The target is a homing endonuclease LAGLIDADG domain-containing protein from Candidatus Aenigmatarchaeota archaeon.

Target sequence: MREWFYCLIETKGNFYINVGIRNNRIFVQPVFSLSMKKEDIEILKEMKKEIGIGKIVIGKNVSFIVRGIRNLEKFLEKISEKDFITSKKKDFLLWKEAVEIVRDYKHLSKEGFLRICEIRDMMNLKKKRKNYKDKKFFEKLLDKMSARFEDEEKRKKISSSLRITYNMR

Starting sequence of the binder, an 86-residue minibinder: MSELDDFDIDPGATLYINLDGEVKDEFPLNAYTWKDLFKEIFKIMKKYRKKFKIKGIYKAELEFPTGDEFEVYLKGNTITLIKIKQ

Predicted complex (target, then binder):
Amino acid sequence: MREWFYCLIETKGNFYINVGIRNNRIFVQPVFSLSMKKEDIEILKEMKKEIGIGKIVIGKNVSFIVRGIRNLEKFLEKISEKDFITSKKKDFLLWKEAVEIVRDYKHLSKEGFLRICEIRDMMNLKKKRKNYKDKKFFEKLLDKMSARFEDEEKRKKISSSLRITYNMR
Amino acid sequence: MSELDDFDIDPGATLYINLDGEVKDEFPLNAYTWKDLFKEIFKIMKKYRKKFKIKGIYKAELEFPTGDEFEVYLKGNTITLIKIKQ
């Protein structure tokens, strides 16, 4: 991978974790994103080509976004903690731990979910949104709910299906 | 219903809205079953089909938390997912 991609990832990259609870079910999604002005789209296209995964989203700005555990694993094959020299190294390591919890399906337990919320609280300390919901919020919400931490064996893998058709009547 | 209606999925799928071959928006979906997933896809794609004045088949992209990707086609009230080779 080109050396200047590592510089862009460290200076402009954003590592974050989306979490939530809906219908008594939890979700966890680690994300990497990198946003630039529209005129810089070719740089992001080259980065996507070199990493081999991710999406380019064209809105007001252009963003290179990596989601999905297999894609995040491929991202981590190309970028590791030794590619960071600034304080972002701490955020990357915390985010990487969350990716590993999701990879191993450990986020599907109360303990694992709350560990991810704890990791998330420790990340991006200067960039917390006004409406940020911390581990304490989610712990209280889980205590009020009969949250279902689903049995993994009940899920069907979608990777074997080539075509699925659904009528919305 | 479909044989998939009652089966769970990994939550956190993302729908990518396209126009003219470009991804214009993204929507994290909070669906835990195939039925709820298709409901969310339909709601979003129907809105953007109207907004973009698409006649006929509207195409989007769907990415699961596993990294699996599908092309999504909306025609009338029918959604077809076709797996993108990894």

Every structure and every effect described here was computed by a model, and none has been tested at the bench.

The first mutant carried a single change, Y16→V, in the binder's first strand. Computed binding went down sharply against the starting design, which therefore remained the running best. In that design Y16 packed on the target's K55 and V57 and formed an H-bond to R67. The model gave no trustworthy placement for the mutant, so its new contacts can't be read. A likely reason is that valine is too small to cover the same surface and has no polar group to offer R67.

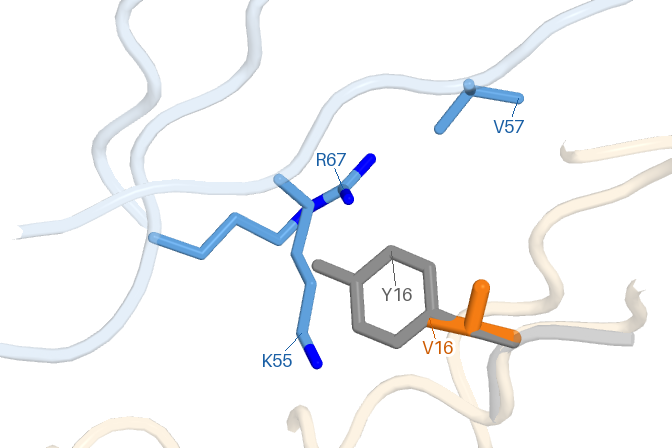
Close-up of Y16→V, with the variant laid onto the earlier design's pose: the old side chain is gray, the new one orange, and the target's K55, V57 and R67 blue. In every panel, a dashed line is a polar contact in that particular model; the text goes by what most predictions agree on, which may be fewer bonds.

W34→M + P65→N paired a change in the binder's first helix with one in a loop. This mutant was far inferior by the score, and the starting design stayed the running best. W34 had packed on the target's I158 and I164, while P65 had shared a backbone-to-backbone H-bond with I69. Again the complex was not modelled confidently. Methionine is greasy but lacks tryptophan's broad aromatic face, which may have mattered; the pair doesn't show which change did the damage.

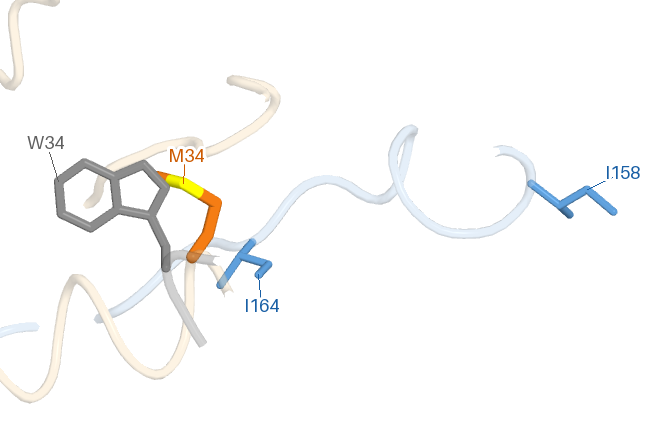
Close-up of W34→M, with the target's I158 and I164.

M1→L + D68→Q altered the binder's first residue and a position in its fourth strand. Together they were computed to be unfavorable, so the running best did not change. M1 had made only slight contact with the target's Y166. D68 had done more, forming a salt bridge with R70 and packing on I158. Glutamine is close to aspartate in character but carries no charge, so losing the attraction to R70 is a plausible cause. With no reliable pose for the mutant, that remains an inference.

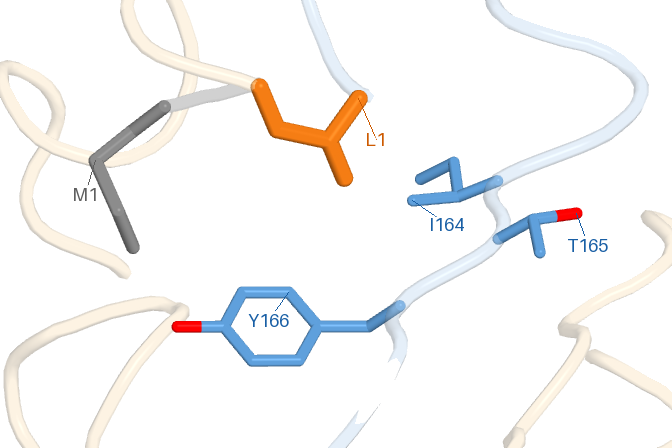
Close-up of M1→L, with the target's I164, T165 and Y166.

L4→F + G67→Y put an aromatic ring at each of two lightly used positions. Computed binding went down by a large margin, and the starting design was kept. The binder's L4, in a loop, had just reached the target's I164; its G67, in the fourth strand, had sat close to G68, I69, R70 and N71 without substantial contact. Glycine has no side chain beyond a hydrogen, so a tyrosine there may simply have been too bulky for the space. The model offered no confident arrangement to check this against.

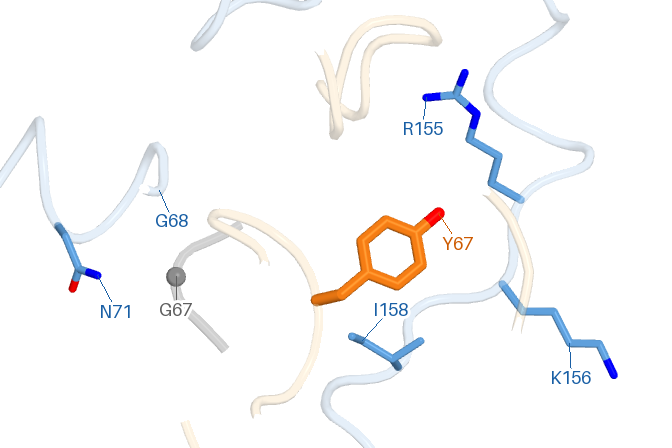
Close-up of G67→Y, with the variant laid onto the earlier design's pose, and the target's G68, N71, R155, K156 and I158.

V23→I was a lone change in the binder's second strand. It was superior by the score and became the new running best. V23 had packed on the target's V57 and paired with I58 through backbone H-bonding. I23 kept both contacts and also packed on K55. The extra carbon of isoleucine probably covered a little more of this surface without disturbing the strand pairing. The gain came even though F7 no longer packed on K156 and T66 lost one backbone H-bond to R70.

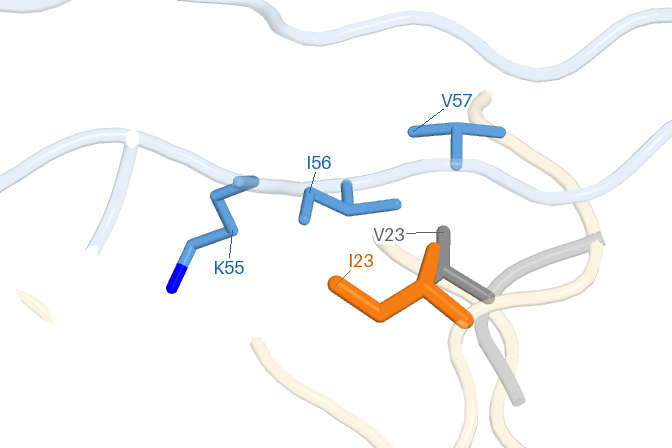
Close-up of V23→I, with the target's K55, I56 and V57.

N30→S + Y32→W changed two loop residues of the binder. Predicted binding was essentially level with the running best, which was retained. N30 had packed on the target's R22 and H-bonded to it; S30 kept only the packing. Y32 had packed on R22 and R25, with its backbone H-bonded to R25, whereas W32 packed on N23 and R25. One aromatic ring replaced another, which may explain why so little changed overall. A few contacts made by S2, P11 and T78 also disappeared.

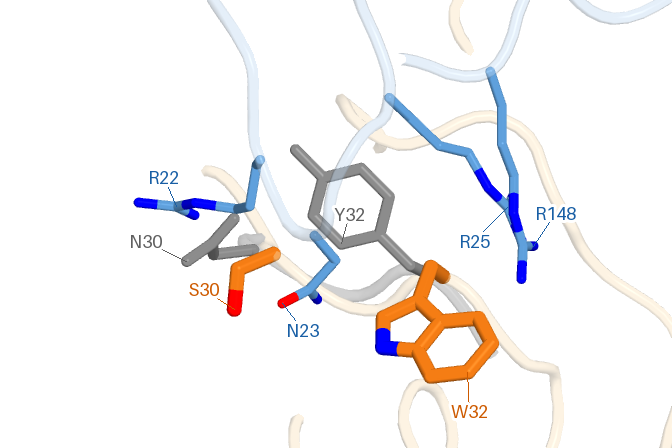
Close-up of Y32→W and N30→S, with the target's R22, N23, R25 and R148.

I9→E + F64→L combined a loop change with one in the binder's third strand. The mutant was inferior by the score and was not carried forward. I9 had lain near the target's R25, and E9 came near R25, E150 and I158, though only lightly. L64 actually packed on I158, where F64 had merely approached G68. Repulsion between E9 and the acidic E150 may have contributed, but R25 should have attracted the same charge. D5 also lost its H-bond to Y166, and S2 its packing there, so the cause is unsettled.

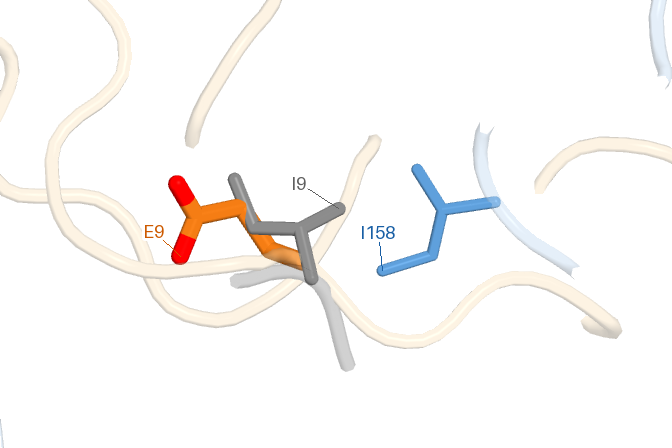
Close-up of I9→E, with the target's I158.

Y32→L + I79→G removed a ring from a binder loop and a whole side chain from the fifth strand. Computed binding barely moved, and the running best stayed in place. L32 still packed on the target's R25, gained N23 in place of R22, and kept its backbone H-bond to R25. G79 lost the packing on M168 that I79 had provided but retained the backbone-to-backbone H-bond with Y166. That surviving strand pairing may have cushioned the loss of the side chain.

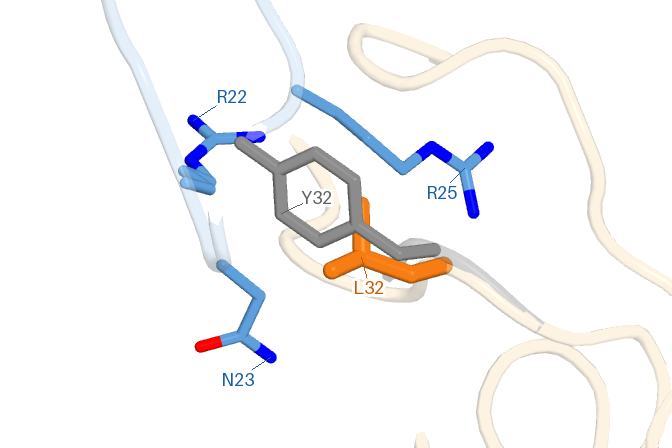
Close-up of Y32→L, with the target's R22, N23 and R25.

E22→V + Q86→W swapped polar side chains for greasy ones in the second strand and at the binder's C-terminal end. The pair was computed to be unfavorable, and the running best was unchanged. V22 packed on the target's I58 just as E22 had. Q86 had packed on R70, but W86 only grazed K74. A large ring that finds no surface to cover gains little, which may be part of the explanation, although E22's charge was removed at the same time.

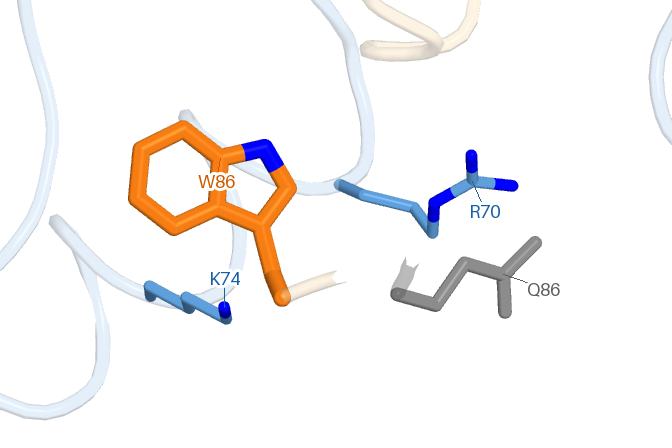
Close-up of Q86→W, with the target's R70 and K74.

E63→D + K83→I touched the binder's third and fifth strands. Computed binding went down, leaving the running best as it was. E63 had packed on the target's R67 and H-bonded to N71; the shorter D63 formed a salt bridge with K55 instead. K83 had H-bonded through its side chain to the backbone of S159, paired with L162 backbone to backbone, and packed on L162. I83 packed on S160 and S161 but kept none of these. Isoleucine's side chain cannot H-bond, a likely handicap here, though D63 may share the blame.

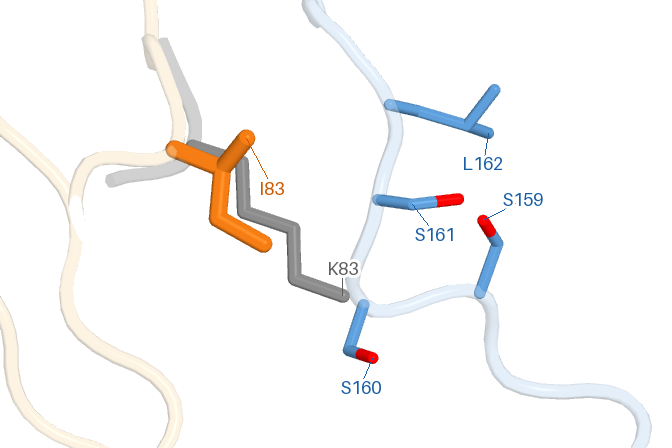
Close-up of K83→I, with the target's S159, S160, S161 and L162.

F38→N + E63→Q exchanged a helix phenylalanine and, once more, the glutamate of the third strand. By the score the mutant was neither superior nor inferior, so the running best was kept. N38 still packed on the target's Y166 but lost I164. Q63 still packed on R67 and used its side chain to H-bond to R67's backbone, giving up the H-bond to N71. Glutamine's size and polarity, so close to glutamate's, may have let it find this substitute. D5 lost its H-bond to Y166.

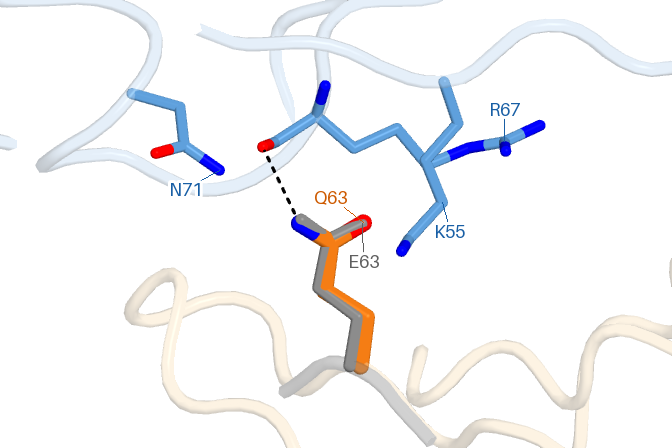
Close-up of E63→Q, with the target's K55, R67 and N71.

D10→E + P28→Q changed a loop residue and one in the binder's second strand. The mutant was computed to be favorable and became the running best. E10 kept D10's salt bridge with the target's R155 and its packing there, and added packing on E150. Q28 H-bonded to Q29, where P28 had made no steady contact. Glutamate has the same charge as aspartate on a longer side chain, which may have helped it reach both residues. Elsewhere D8 gained a salt bridge with R148, T66 packed on R155, and D68 H-bonded to S159. Credit can't be divided between the two changes.

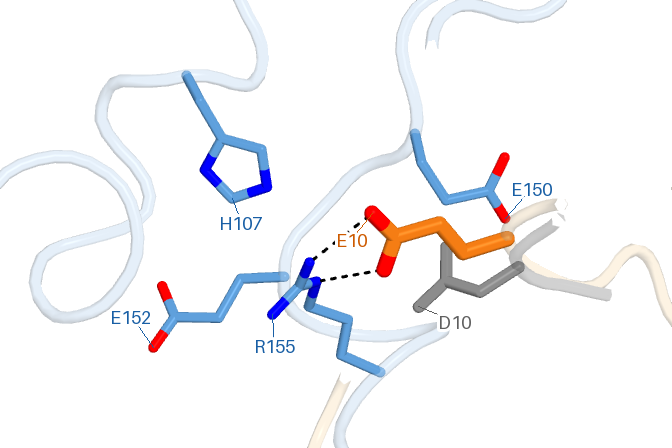
Close-up of D10→E, with the target's H107, E150, E152 and R155.

E63→W + T66→I placed two bulkier, greasier side chains on the binder, in the third strand and the loop after it. Computed binding fell steeply, and the running best held. W63 packed on the target's K55, R67 and N71 but lost the H-bond to N71. I66 lost T66's backbone-to-backbone H-bond with R70 and its packing on R155. The whole binder shifted, and D8 lost its salt bridges with R148 and K154. The added bulk may have forced that shift, but the two changes can't be separated.

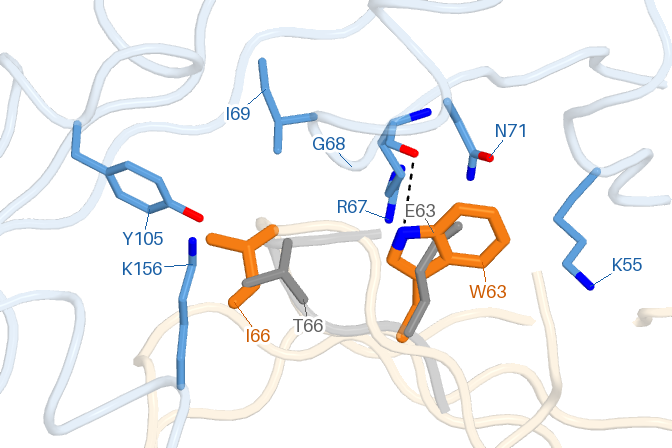
Close-up of T66→I and E63→W, with the target's K55, R67, G68, I69, N71, Y105 and K156.

L81→Q was a single change in the binder's fifth strand. The mutant was inferior by the score, and the running best remained. L81 had packed on the target's I164 and paired with it backbone to backbone; Q81 made no steady contact with the target. The binder moved, and D8 again lost its salt bridges with R148 and K154. The likely reason is that polar glutamine is a poor match for greasy I164.

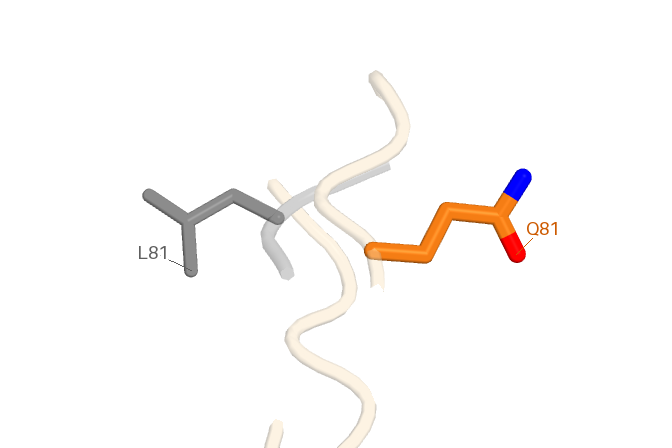
Close-up of L81→Q, with the old binder laid onto the new pose and no target residue close enough to be drawn.

K24→I + N77→K changed one residue in the second strand and one in a loop. Computed binding went up, and this mutant became the running best. I24 lay lightly against the target's V57 and I58, where K24 had only brushed I58. K77 kept the backbone-to-backbone H-bond with M168 and packed on M168 rather than R169. A greasy side chain suits the surroundings of V57 and I58 better than a charged one, which may account for part of the gain. E69 gained an H-bond to N71, while D68 lost its H-bond to S159 and F70 its packing on S161. The pair shares the credit.

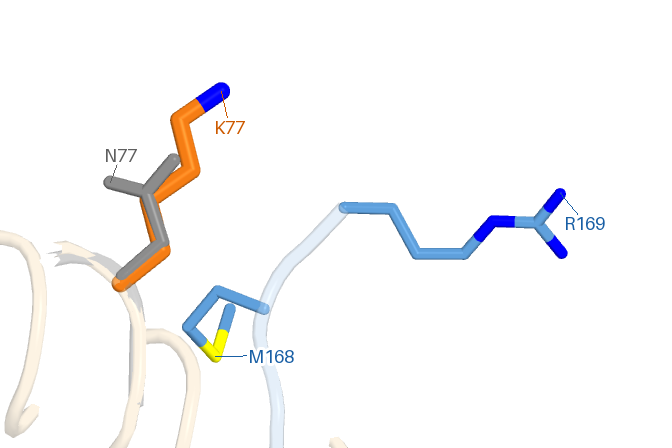
Close-up of N77→K, with the target's M168 and R169.

L4→I + Y32→Q revisited two loop positions of the binder. The result was a near tie by the score, and the running best stayed. I4 grazed the target's I164 much as L4 had. Q32 packed on R25, H-bonded through its side chain to the backbone of R22, and used its own backbone to H-bond to R25; Y32 had packed on N23 and R25. New polar contacts may have made up for the missing ring.

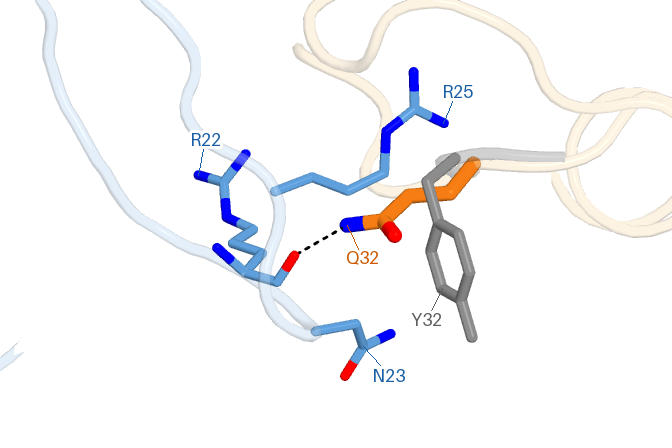
Close-up of Y32→Q, with the target's R22, N23 and R25.

E61→N + F70→Y altered the binder's third and fourth strands. Computed binding was practically unchanged, so the running best was not replaced. N61 lost E61's salt bridge with the target's K55 and made no steady contact. Y70 gained an H-bond to the backbone of S161, where F70 had only approached I158 and S161. This gain may have offset the lost charge pair. E69's H-bond to N71 and D68's packing on I158 were lost as well.

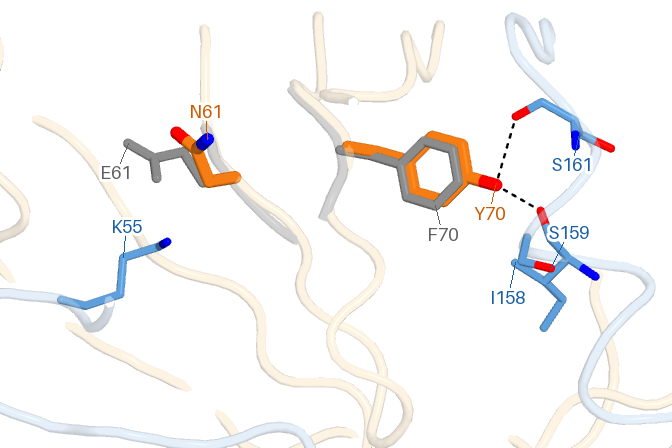
Close-up of F70→Y and E61→N, with the target's K55, I158, S159 and S161.

The overall best was therefore the mutant that joined K24→I + N77→K to the earlier V23→I and D10→E + P28→Q. It was computed to be far superior to the starting design.

Sequence of the overall best design: MSELDDFDIEPGATLYINLDGEIIDEFQLNAYTWKDLFKEIFKIMKKYRKKFKIKGIYKAELEFPTGDEFEVYLKGKTITLIKIKQ

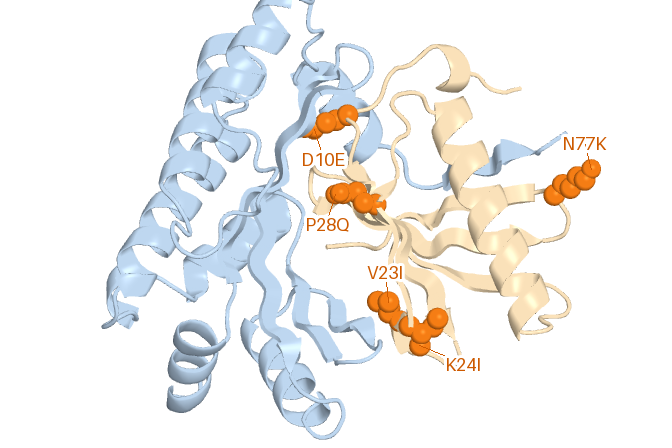
The whole final complex, with the target pale blue, the binder pale orange, and the side chains that differ from the start shown as orange spheres.

What does this target want from a binder, as far as the predictions go? The clearest evidence comes from the single changes. At position 16 they favor tyrosine, which packs on the target's K55 and V57 and H-bonds to R67, over small valine. Position 23 favors isoleucine over valine, and position 81 needs a greasy side chain such as leucine against I164, not glutamine.

The paired changes teach with less certainty. Glutamate at 10 with glutamine at 28 was favored, as was isoleucine at 24 with lysine at 77, but no one knows how each pair's credit divides. Keeping W34 against I158 and I164, D68 beside R70, and K83 near S159 and L162 looks prudent, since the pairs that changed them scored worse. The target's arginines and lysines give acidic side chains many partners, yet E61 was replaced at no net cost alongside F70→Y. Position 32 accepted tryptophan, leucine and glutamine, each with a partner change, so it looks tolerant.

The predictions advise against bulk at G67 and against tryptophan at 63 combined with isoleucine at 66. They also favor preserving the backbone pairing along the edge strands: a side chain can sometimes be traded, but mutants that lost this pairing did not improve.